# Computed effects of nanobody replacements against a Streptomyces helix-turn-helix protein

The target was a helix-turn-helix protein from Streptomyces; the sequence shown may be one domain of it.

Target sequence: MGDQVWEDGDMRAEKPRSYVIEGQWPYAVLDEEAPVAAHYGQEVALRVAEAMKLRGLTQEALARRADLGQVTISRVLQGEVYPDLVTLAKLEQALRADVYPTGLYRVHE

Starting nanobody, numbered sequentially along the chain: QVQLVESGGGLVQPGRSLRLSCAASGYTSRIKRMAWYRQAPGKQRELVASILRSGFTNYADSVKGRFTISRDNGKNTVYLQMNSLKPEDTAVYYCNVGAGNYWGQGTQVTVSS

Co-folded model of the target and the binder:
Amino acid sequence: MGDQVWEDGDMRAEKPRSYVIEGQWPYAVLDEEAPVAAHYGQEVALRVAEAMKLRGLTQEALARRADLGQVTISRVLQGEVYPDLVTLAKLEQALRADVYPTGLYRVHE
Amino acid sequence: QVQLVESGGGLVQPGRSLRLSCAASGYTSRIKRMAWYRQAPGKQRELVASILRSGFTNYADSVKGRFTISRDNGKNTVYLQMNSLKPEDTAVYYCNVGAGNYWGQGTQVTVSS
């Protein structure tokens, strides 16, 4: 689907992976000027990936368990979108894991 | 370009403890994920525990409550505190860091009476 989250006015945001300056998403180093939201997107991708590894889940299986589209899972993992609250809640419930990185802003102030 | 130095394996009796450590050096500022895997004879390598730079941890069900993973981001070192060891914990334990590209040589943990 589209690469952009918003198209109107000044609300346009660059997708999380666009801030990579070194390495491969999601393990990469992000630009010093990256917004804190990009770091949240990266941490979400990392946590989802880790929980999937531990449980032996494919993206398809996670999508079914979470009642999400497989494309939604792929985009979160690949840093193509900023996950919304509904997506985060469904992922946390399906994975039984704290996917939202509470307090991450403190290390990016 | 990451180098790994593992330590802490050995032979212990059931119910005892061991602490594994793995120090990473080189381009370590990029290490988002550190993990311990194990491989018992005749079995596939399995994830035991992982920890992200943020402090987020995951544990295999078989070790929850007995093992604790931790890391020192300043030293780029990951630890595995293994308490209440059982014979079924006998395995070669491997340190894994980075995007899964770097593995330690493995350290033997043997739990036997």
């Amino acid at each position: 689907m589209g690469d952009q989250v918003w198209e109107d006015g000044d609300m346009r945001a660059e997708k999380p992976r666009s801030y990579v300056i070194e390495g491969q998403w999601p393990y990469a180093v992000l630009d010093e000027e990256a917004p804190v939201a990009a770091h949240y997107g990266q941490e979400v991708a990392l946590r989802v990936a880790e929980a999937m590894k531990l449980r032996g889940l494919t993206q398809e299986a996670l999508a079914r368990r979470a009642d999400l589209g497989q494309v939604t899972i792929s985009r979160v993992l690949q840093g193509e979108v900023y996950p919304d609250l509904v997506t985060l809640a469904k992922l946390e419930q399906a994975l039984r894991a704290d996917v939202y990185p509470t307090g991450l802003y403190r290390v990016h102030e | 370009q990451v180098q790994l130095v593992e330590s802490g394996g050995g032979l212990v009796q059931p119910g005892r403890s061991l602490r594994l450590s793995c120090a990473a050096s080189g381009y370590t500022s990029r290490i988002k994920r550190m993990a311990w895997y194990r491989q018992a004879p005749g079995k596939q390598r399995e994830l035991v525990a992982s920890i992200l730079r943020s402090g987020f941890t995951n544990y295999a069900d078989s070790v929850k409550g007995r093992f604790t993973i931790s890391r020192d981001n300043g030293k780029n070192t990951v630890y595995l505190q293994m308490n209440s060891l059982k014979p079924e914990d006998t395995a070669v334990y491997y340190c894994n860091v980075g995007a899964g590209n770097y593995w330690g040589q493995g350290t033997q943990v043997t739990v036997s009476s």

All structures and binding outcomes below were computed from modelled complexes, not measured.

## 1. Positions 33, 52, 56 and 58

Logged against the starting nanobody, the first reference: R to W at position 33 in CDR1, with L to S at position 52, F to Y at position 56 and N to L at position 58, all in CDR2. Predicted affinity for the target: much worsened. The reference was kept.

R33 had formed a salt bridge with target E50 and lain against target Y27, with target K53 nearby. W33 covered Y27, L46, R47 and E50 and hydrogen-bonded to E50. L52 had rested on target L46, R47 and E50; S52 kept only a hydrogen bond to E43. Y56 stayed on R47 and D98 and bonded to the D98 backbone, while L58 touched E50 and L54. Binder S50 lost its hydrogen bond to E50. Swapping an apolar side chain for a small polar one beside L46 may have contributed, but the four replacements could not be separated.

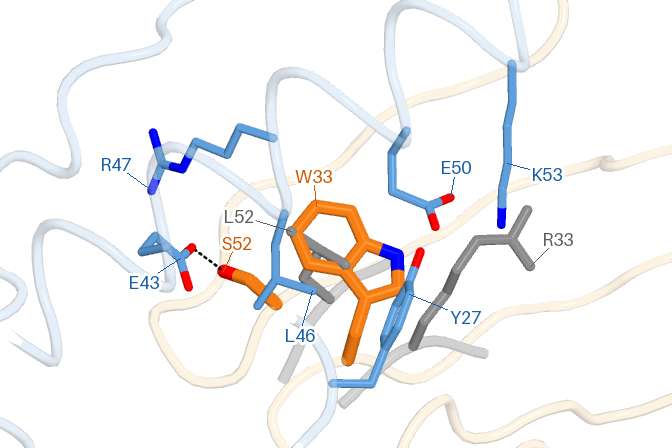
Close-up of R to W at position 33 and L to S at position 52, with the old side chains gray, the new ones orange and target residues Y27, E43, L46, R47, E50 and K53 blue. The close-ups each come from a single predicted structure, whose polar contacts are dashed; the text follows the consensus of the predictions, so the two can differ.

## 2. Positions 30, 33, 59 and 98

R to M at position 30 and R to F at position 33 in CDR1, Y to V at position 59 in CDR2 and G to Y at position 98 in CDR3, on the binder: predicted binding far down versus the reference, which again stayed in place.

R30 had paired with target E22 through a salt bridge and also touched V29; M30 kept only a slight contact with V29. F33 still lay against target Y27 and E50 but lacked arginine's salt bridge to E50. Position 59 sat at the edge of the interface near target L54 before and after. Y98 gained a firm contact with target Y27, where glycine had made a marginal one. Elsewhere, K32 exchanged its contact with target Y27 for hydrogen bonds to H39 and Q42, and L52 moved off R47 and E50. These mixed gains and losses did not identify a cause.

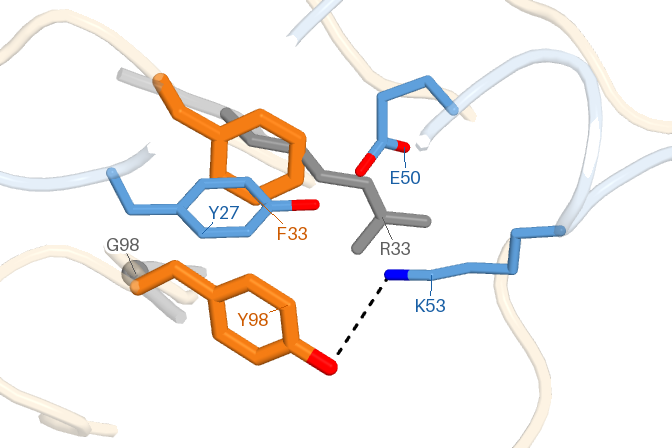
Close-up of R to F at position 33 and G to Y at position 98, with target residues Y27, E50 and K53.

## 3. Positions 30 and 98

Once R to I at position 30 in CDR1 and G to N at position 98 in CDR3 were introduced, the modelled interaction between the binder and the target strengthened. This design became the reference, carrying I30 and N98 forward.

I30 gave up the arginine's salt bridge and contact with target E22, keeping only light contacts with target Y27 and V29. N98 settled against target Y27, which G98 had hardly reached. K32, itself unchanged, gained a hydrogen bond to target Q42. Asparagine supplied a side chain where glycine had none, which may have helped at target Y27. The two replacements were made together, so neither could be credited alone.

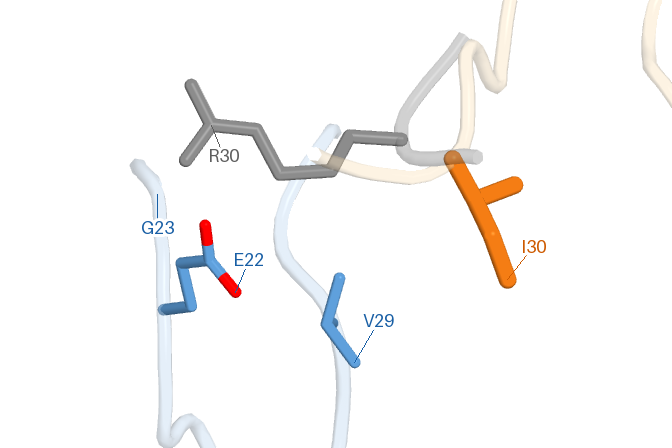
Close-up of R to I at position 30, with target residues E22, G23 and V29.

## 4. Positions 33 and 52

Logged: R to K at position 33 in CDR1 and L to N at position 52 in CDR2. Predicted affinity for the target: much worsened. The reference was unchanged.

In the reference, R33 touched target Y27 and E50, formed a salt bridge with E50 and sat near the similarly charged K53. L52 rested against target L46, R47 and E50. The model gave no reliable placement for the new design, so its contacts could not be read. Lysine preserved the positive charge at position 33, whereas asparagine put a polar group where leucine had met L46. The second change was perhaps the poorer chemical match, but the pair did not isolate it.

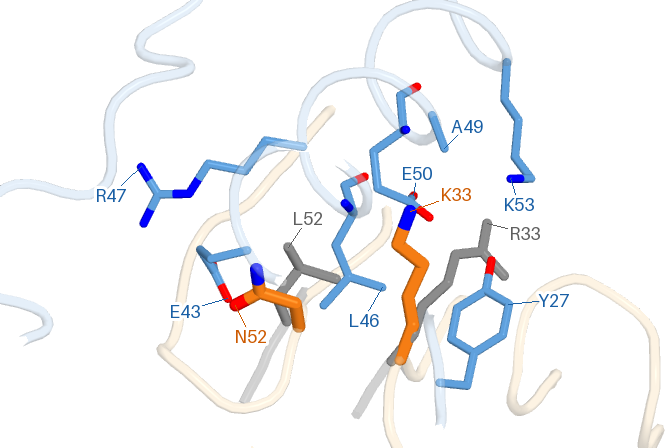
Close-up of R to K at position 33 and L to N at position 52, the variant laid onto the earlier design's pose, with target residues Y27, E43, L46, R47, A49, E50 and K53.

## 5. Position 98

N to R at position 98 in CDR3, on the binder: predicted binding far down versus the reference. N98 was retained.

N98 had rested against target Y27. With arginine there, the modelled complex no longer had a dependable arrangement, and no replacement contacts could be assigned. Because this was the only change, the predicted loss belonged to it. Arginine is much longer than asparagine and positively charged, and either property may have been unsuitable at this spot.

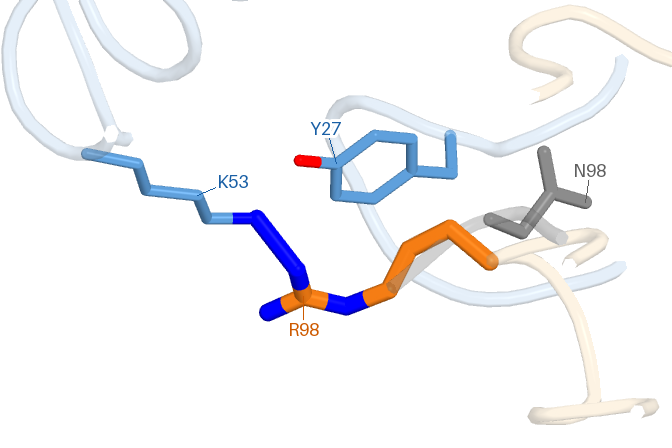
Close-up of N to R at position 98, with target residues Y27 and K53.

## 6. Positions 54 and 56

Once S to A at position 54 and F to L at position 56 were introduced, both in CDR2, the modelled interaction between the binder and the target weakened. The reference kept S54 and F56.

S54 had hydrogen-bonded to target E43 and R47. A54 made only faint contacts with E43 and L104. L56 remained against target R47, as F56 had been. Alanine's side chain cannot form a hydrogen bond, so losing the link to E43 may have been part of the cost. The change at position 56 was made at the same time and could not be ruled out.

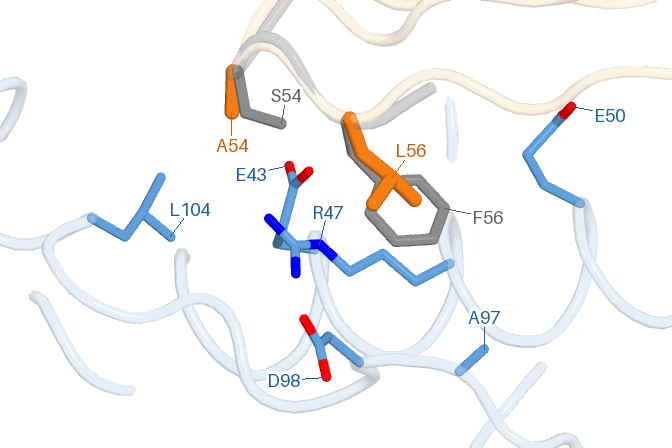
Close-up of S to A at position 54 and F to L at position 56, with target residues E43, R47, E50, A97, D98 and L104.

## 7. Positions 54, 56, 58 and 59

Logged, all in CDR2: S to M at position 54, F to V at position 56, N to Y at position 58 and Y to F at position 59. Predicted affinity for the target: much worsened. None of the four was carried forward.

Before the change, S54 hydrogen-bonded to target E43 and R47, F56 lay against R47, N58 touched L54, and Y59 sat at the margin near L54. The new design had no trustworthy modelled placement, so the fate of those contacts was unknown. Methionine cannot replace serine's hydroxyl group, which may have mattered beside the charged E43 and R47. With four neighboring replacements, that remained only one possibility.

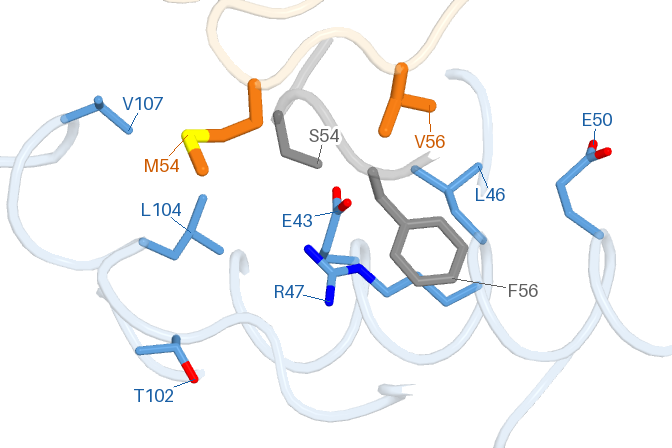
Close-up of S to M at position 54 and F to V at position 56, with target residues E43, L46, R47, E50, T102, L104 and V107.

## 8. Position 56

F to I at position 56 in CDR2, on the binder: predicted binding far down versus the reference. F56 stayed.

Both side chains touched target R47, so the direct contact appeared to survive. Nearby, S54 lost its hydrogen bond to R47. This design changed position 56 alone, so the large predicted loss could be assigned to that replacement. Isoleucine is apolar, like phenylalanine, but has no aromatic ring; the ring may have suited the positively charged R47 better.

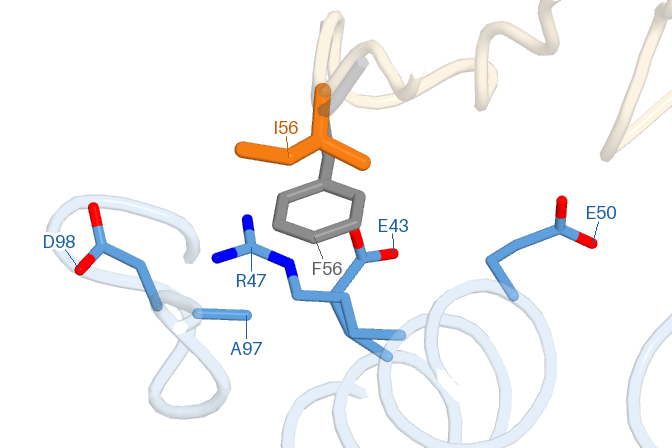
Close-up of F to I at position 56, with target residues E43, R47, E50, A97 and D98.

## 9. Position 32

Once K to Q at position 32 in CDR1 was introduced, the modelled interaction between the binder and the target strengthened. Q32 was carried into the new reference.

K32 had touched target Y27 and L46 and hydrogen-bonded to Q42. Q32 kept the contact with Y27 and formed a hydrogen bond to the backbone of target A28. Elsewhere, F56 gained contact with D98, while L52 moved off R47 and S54 lost its hydrogen bond to R47. As a single change, it isolated the predicted gain to position 32. Glutamine is uncharged but can still hydrogen-bond, a combination that may have suited the loop around Y27 and A28.

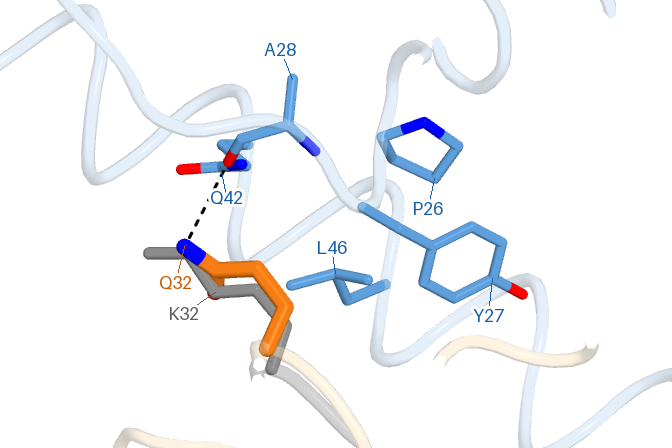
Close-up of K to Q at position 32, with target residues P26, Y27, A28, Q42 and L46.

## 10. Positions 32 and 50

Logged: Q to N at position 32 in CDR1 and S to N at position 50 in CDR2. Predicted affinity for the target: much worsened. The reference retained Q32 and S50.

N32 still lay against target Y27 but lost the hydrogen bond to the A28 backbone. N50 preserved the hydrogen bond that S50 had made to target E50 and added closer contact with the same residue. Asparagine is shorter than glutamine, which may explain the missing bond to A28. The effect of the larger side chain at position 50 could not be separated from it.

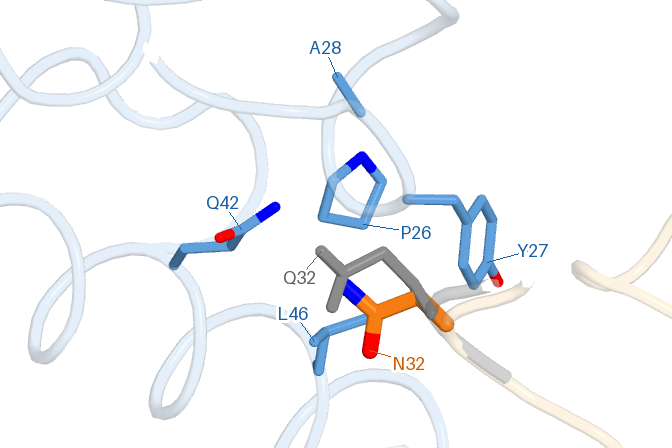
Close-up of Q to N at position 32, with target residues P26, Y27, A28, Q42 and L46.

## 11. Positions 29 and 56

S to Y at position 29 in CDR1 and F to D at position 56 in CDR2, on the binder: predicted binding about level with the reference. Neither replacement was carried forward.

S29 had only grazed target E22 and V29, whereas Y29 made fuller contact with both. F56 had touched target R47 and D98. D56 stayed against R47 and formed a salt bridge with it, but no longer contacted D98. The opposite charges of D56 and R47 may have compensated for the lost aromatic ring. The contribution of Y29 was not isolated.

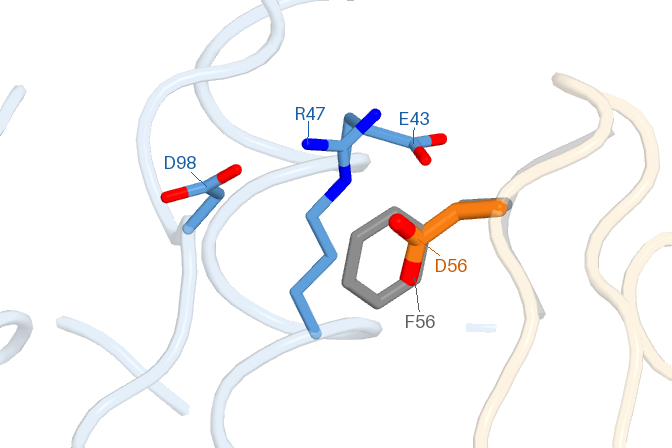
Close-up of F to D at position 56, with target residues E43, R47 and D98.

## 12. Position 52

Once L to S at position 52 in CDR2 was introduced, the modelled interaction between the binder and the target weakened greatly. L52 remained in the reference.

L52 had rested against target L46 and E50. The serine design had no clear modelled placement, so its new contacts could not be described. The same replacement had appeared in the first design among three others; here it stood alone and was sufficient for a large predicted loss. Serine is smaller and more polar than leucine, and probably a poor substitute beside the apolar L46.

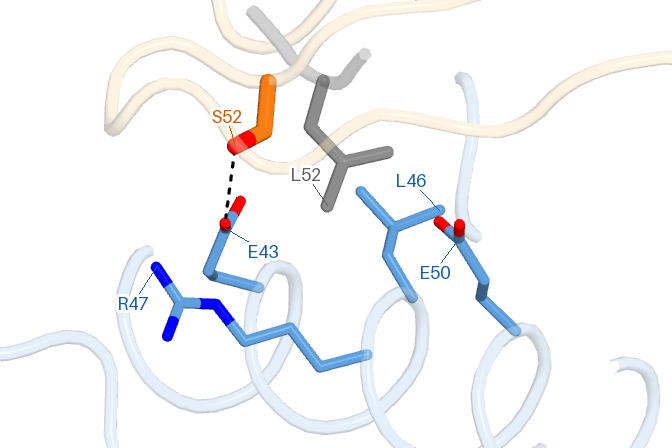
Close-up of L to S at position 52, with target residues E43, L46, R47 and E50.

## 13. Positions 50, 54, 59 and 98

Logged: S to A at position 50, S to R at position 54 and Y to L at position 59 in CDR2, with N to S at position 98 in CDR3. Predicted affinity for the target: much worsened. The reference was left as it was.

S50 had hydrogen-bonded to target E50; A50 only skimmed it. R54 replaced serine's hydrogen bond to target E43 with a salt bridge and also touched L104. L59 stayed marginal near L54, and S98 remained against target Y27. L52 regained contact with R47, N58 bonded to the E50 backbone, and F56 moved off D98. The lost hydrogen bond at position 50 may have contributed, but four simultaneous changes left the cause open.

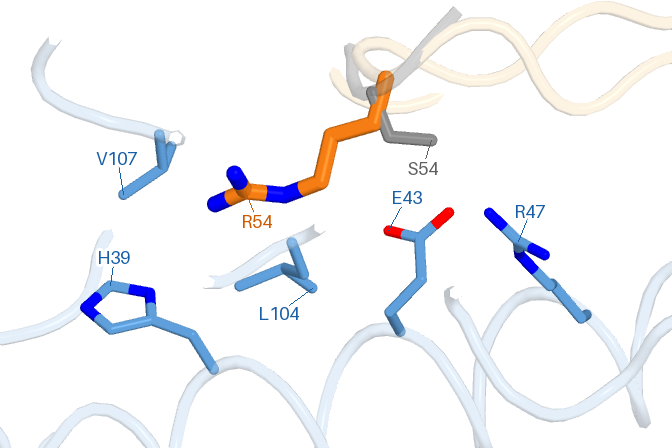
Close-up of S to R at position 54, with target residues H39, E43, R47, L104 and V107.

## 14. Positions 58 and 59

N to W at position 58 and Y to F at position 59, both in CDR2, on the binder: predicted binding down versus the reference. N58 and Y59 were retained.

N58 had lightly touched target E50 and L54. W58 spread across E50, A51, L54 and A97. F59 kept the same marginal position near L54 as Y59. R33 no longer sat close to target K53, easing a pairing of like charges. These contacts did not explain the decline: the tryptophan reached more of the target, yet the design was predicted to bind less well.

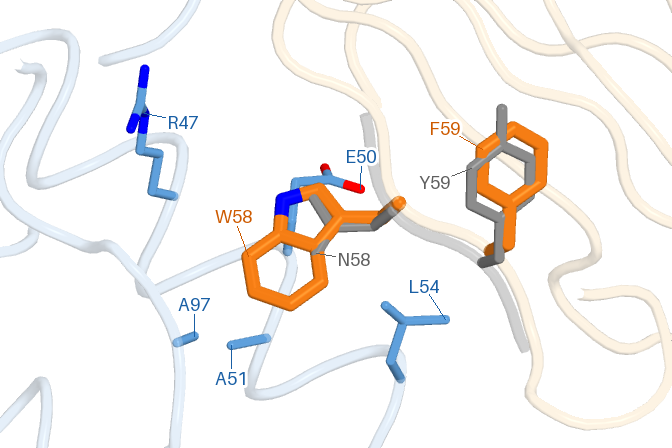
Close-up of N to W at position 58 and Y to F at position 59, with target residues R47, E50, A51, L54 and A97.

## 15. Positions 33, 53, 57 and 99

Once R to V at position 33 in CDR1, R to K at position 53 and T to P at position 57 in CDR2, and A to S at position 99 in CDR3 were introduced, the modelled interaction between the binder and the target strengthened. All four entered the new reference.

R33 had formed a salt bridge with target E50 while crowding the similarly charged target K53. V33 kept contact with target Y27 and E50 without that charge. S99 exchanged alanine's contact with target Y27 for a hydrogen bond to target K53. Binder position 53 lost a faint contact with H108, and position 57 had no lasting contact before or after. Binder Y27 and I30 both gained contact with E22, Y27 also hydrogen-bonding to it. Removing a positive charge near target K53 may have helped, but no replacement was tested alone.

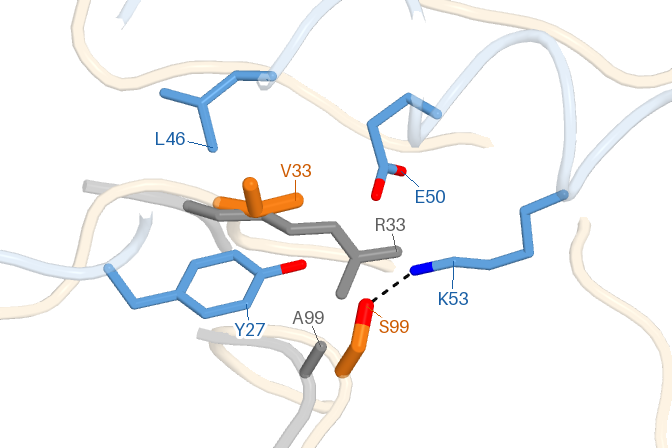
Close-up of R to V at position 33 and A to S at position 99, with target residues Y27, L46, E50 and K53.

## 16. Positions 54 and 100

Logged: S to T at position 54 in CDR2 and G to T at position 100 in CDR3. Predicted affinity for the target: essentially maintained. The reference kept S54 and G100.

T54 preserved serine's hydrogen bond to target E43 and added contact with that residue. Position 100 had no lasting contact with the target in either design. Threonine shares serine's hydroxyl group, which may be why the exchange was tolerated.

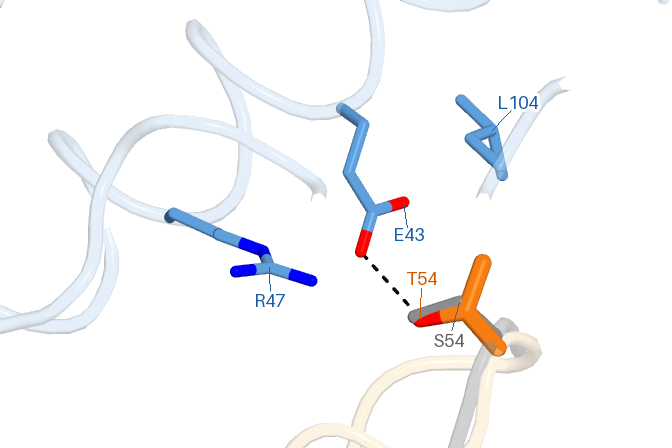
Close-up of S to T at position 54, with target residues E43, R47 and L104.

## 17. Positions 27, 29, 30 and 98

Y to K at position 27, S to T at position 29 and I to M at position 30 in CDR1, with N to F at position 98 in CDR3, on the binder: predicted binding far down versus the reference. All four were left out.

Binder Y27 had touched and hydrogen-bonded to target E22; K27 formed a salt bridge with it instead. T29 lost serine's hydrogen bond to E22, retaining slight contacts there and at V29. M30 touched both E22 and V29. F98 lost the contact that N98 had made with target Y27, and N58 moved off L54. The loss at position 98 may have outweighed the new charge pairing, though the combination did not prove it.

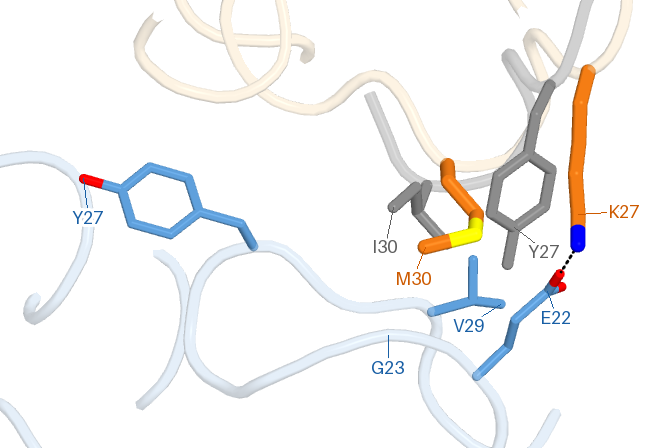
Close-up of Y to K at position 27 and I to M at position 30, with target residues E22, G23, Y27 and V29.

## 18. Position 52

Once L to E at position 52 in CDR2 was introduced, the modelled interaction between the binder and the target weakened. L52 was retained.

L52 had rested against target L46 and R47. E52 kept both contacts and gained a salt bridge with R47, but its negative charge also lay close to target E43. Repulsion from E43 may have offset the attraction to R47. This single replacement showed that an added salt bridge did not ensure stronger predicted binding.

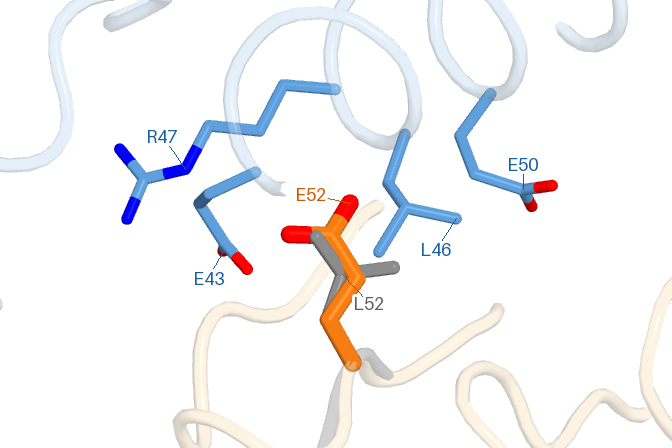
Close-up of L to E at position 52, with target residues E43, L46, R47 and E50.

## Final design and what the target favors

The overall best was the design from section 15, predicted to bind far better than the starting nanobody. It carried I30, Q32, V33, K53, P57, N98 and S99.

Final sequence: QVQLVESGGGLVQPGRSLRLSCAASGYTSIIQVMAWYRQAPGKQRELVASILKSGFPNYADSVKGRFTISRDNGKNTVYLQMNSLKPEDTAVYYCNVNSGNYWGQGTQVTVSS

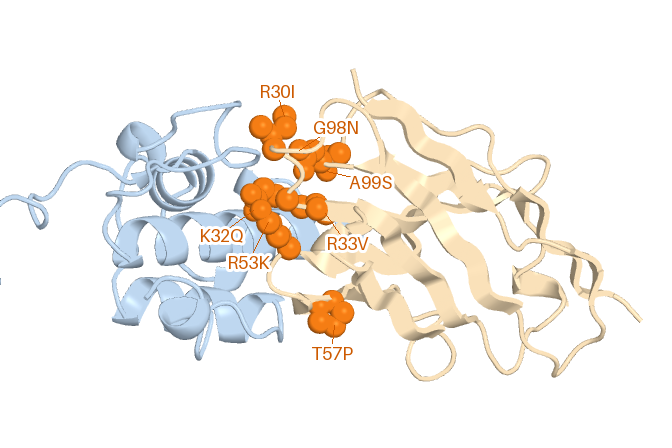
The whole final complex, with the target pale blue, the binder pale orange and the side chains that differ from the start shown as orange spheres.

The predictions favored an apolar leucine at position 52, set against target L46 and R47. Serine and glutamate each lowered predicted binding there when tested alone, so polar or acidic substitutes were best avoided. Position 56 favored phenylalanine beside R47 and D98. Isoleucine alone was strongly unfavorable, while aspartate was tolerated alongside Y29, perhaps through its salt bridge to R47.

Small hydrogen-bonding side chains suited the acidic patch. S54 bonded to E43, and threonine held predicted binding level when paired with a change at position 100. S50 bonded to E50; its alanine and asparagine versions fell only in combinations, so the need for serine was less certain.

Around target Y27, glutamine at position 32 was the clearest gain, touching Y27 and bonding to the A28 backbone. Asparagine suited position 98, where arginine alone was strongly unfavorable. Phenylalanine and serine there appeared only in weaker combinations.

Other preferences were tentative. I30 arrived with N98, and V33 and S99 arrived together with K53 and P57. Valine kept contact with target Y27 and E50 without placing a positive charge near target K53, but lysine, phenylalanine and tryptophan at position 33 were tried only alongside other changes. At position 58, asparagine was favored over bulkier side chains, again without an isolated test. Overall, the predictions favored keeping L52 and F56, small hydroxyl groups facing the target's glutamates, and uncharged polar side chains at positions 32 and 98. They gave little support to adding bulk or charge merely to gain contacts.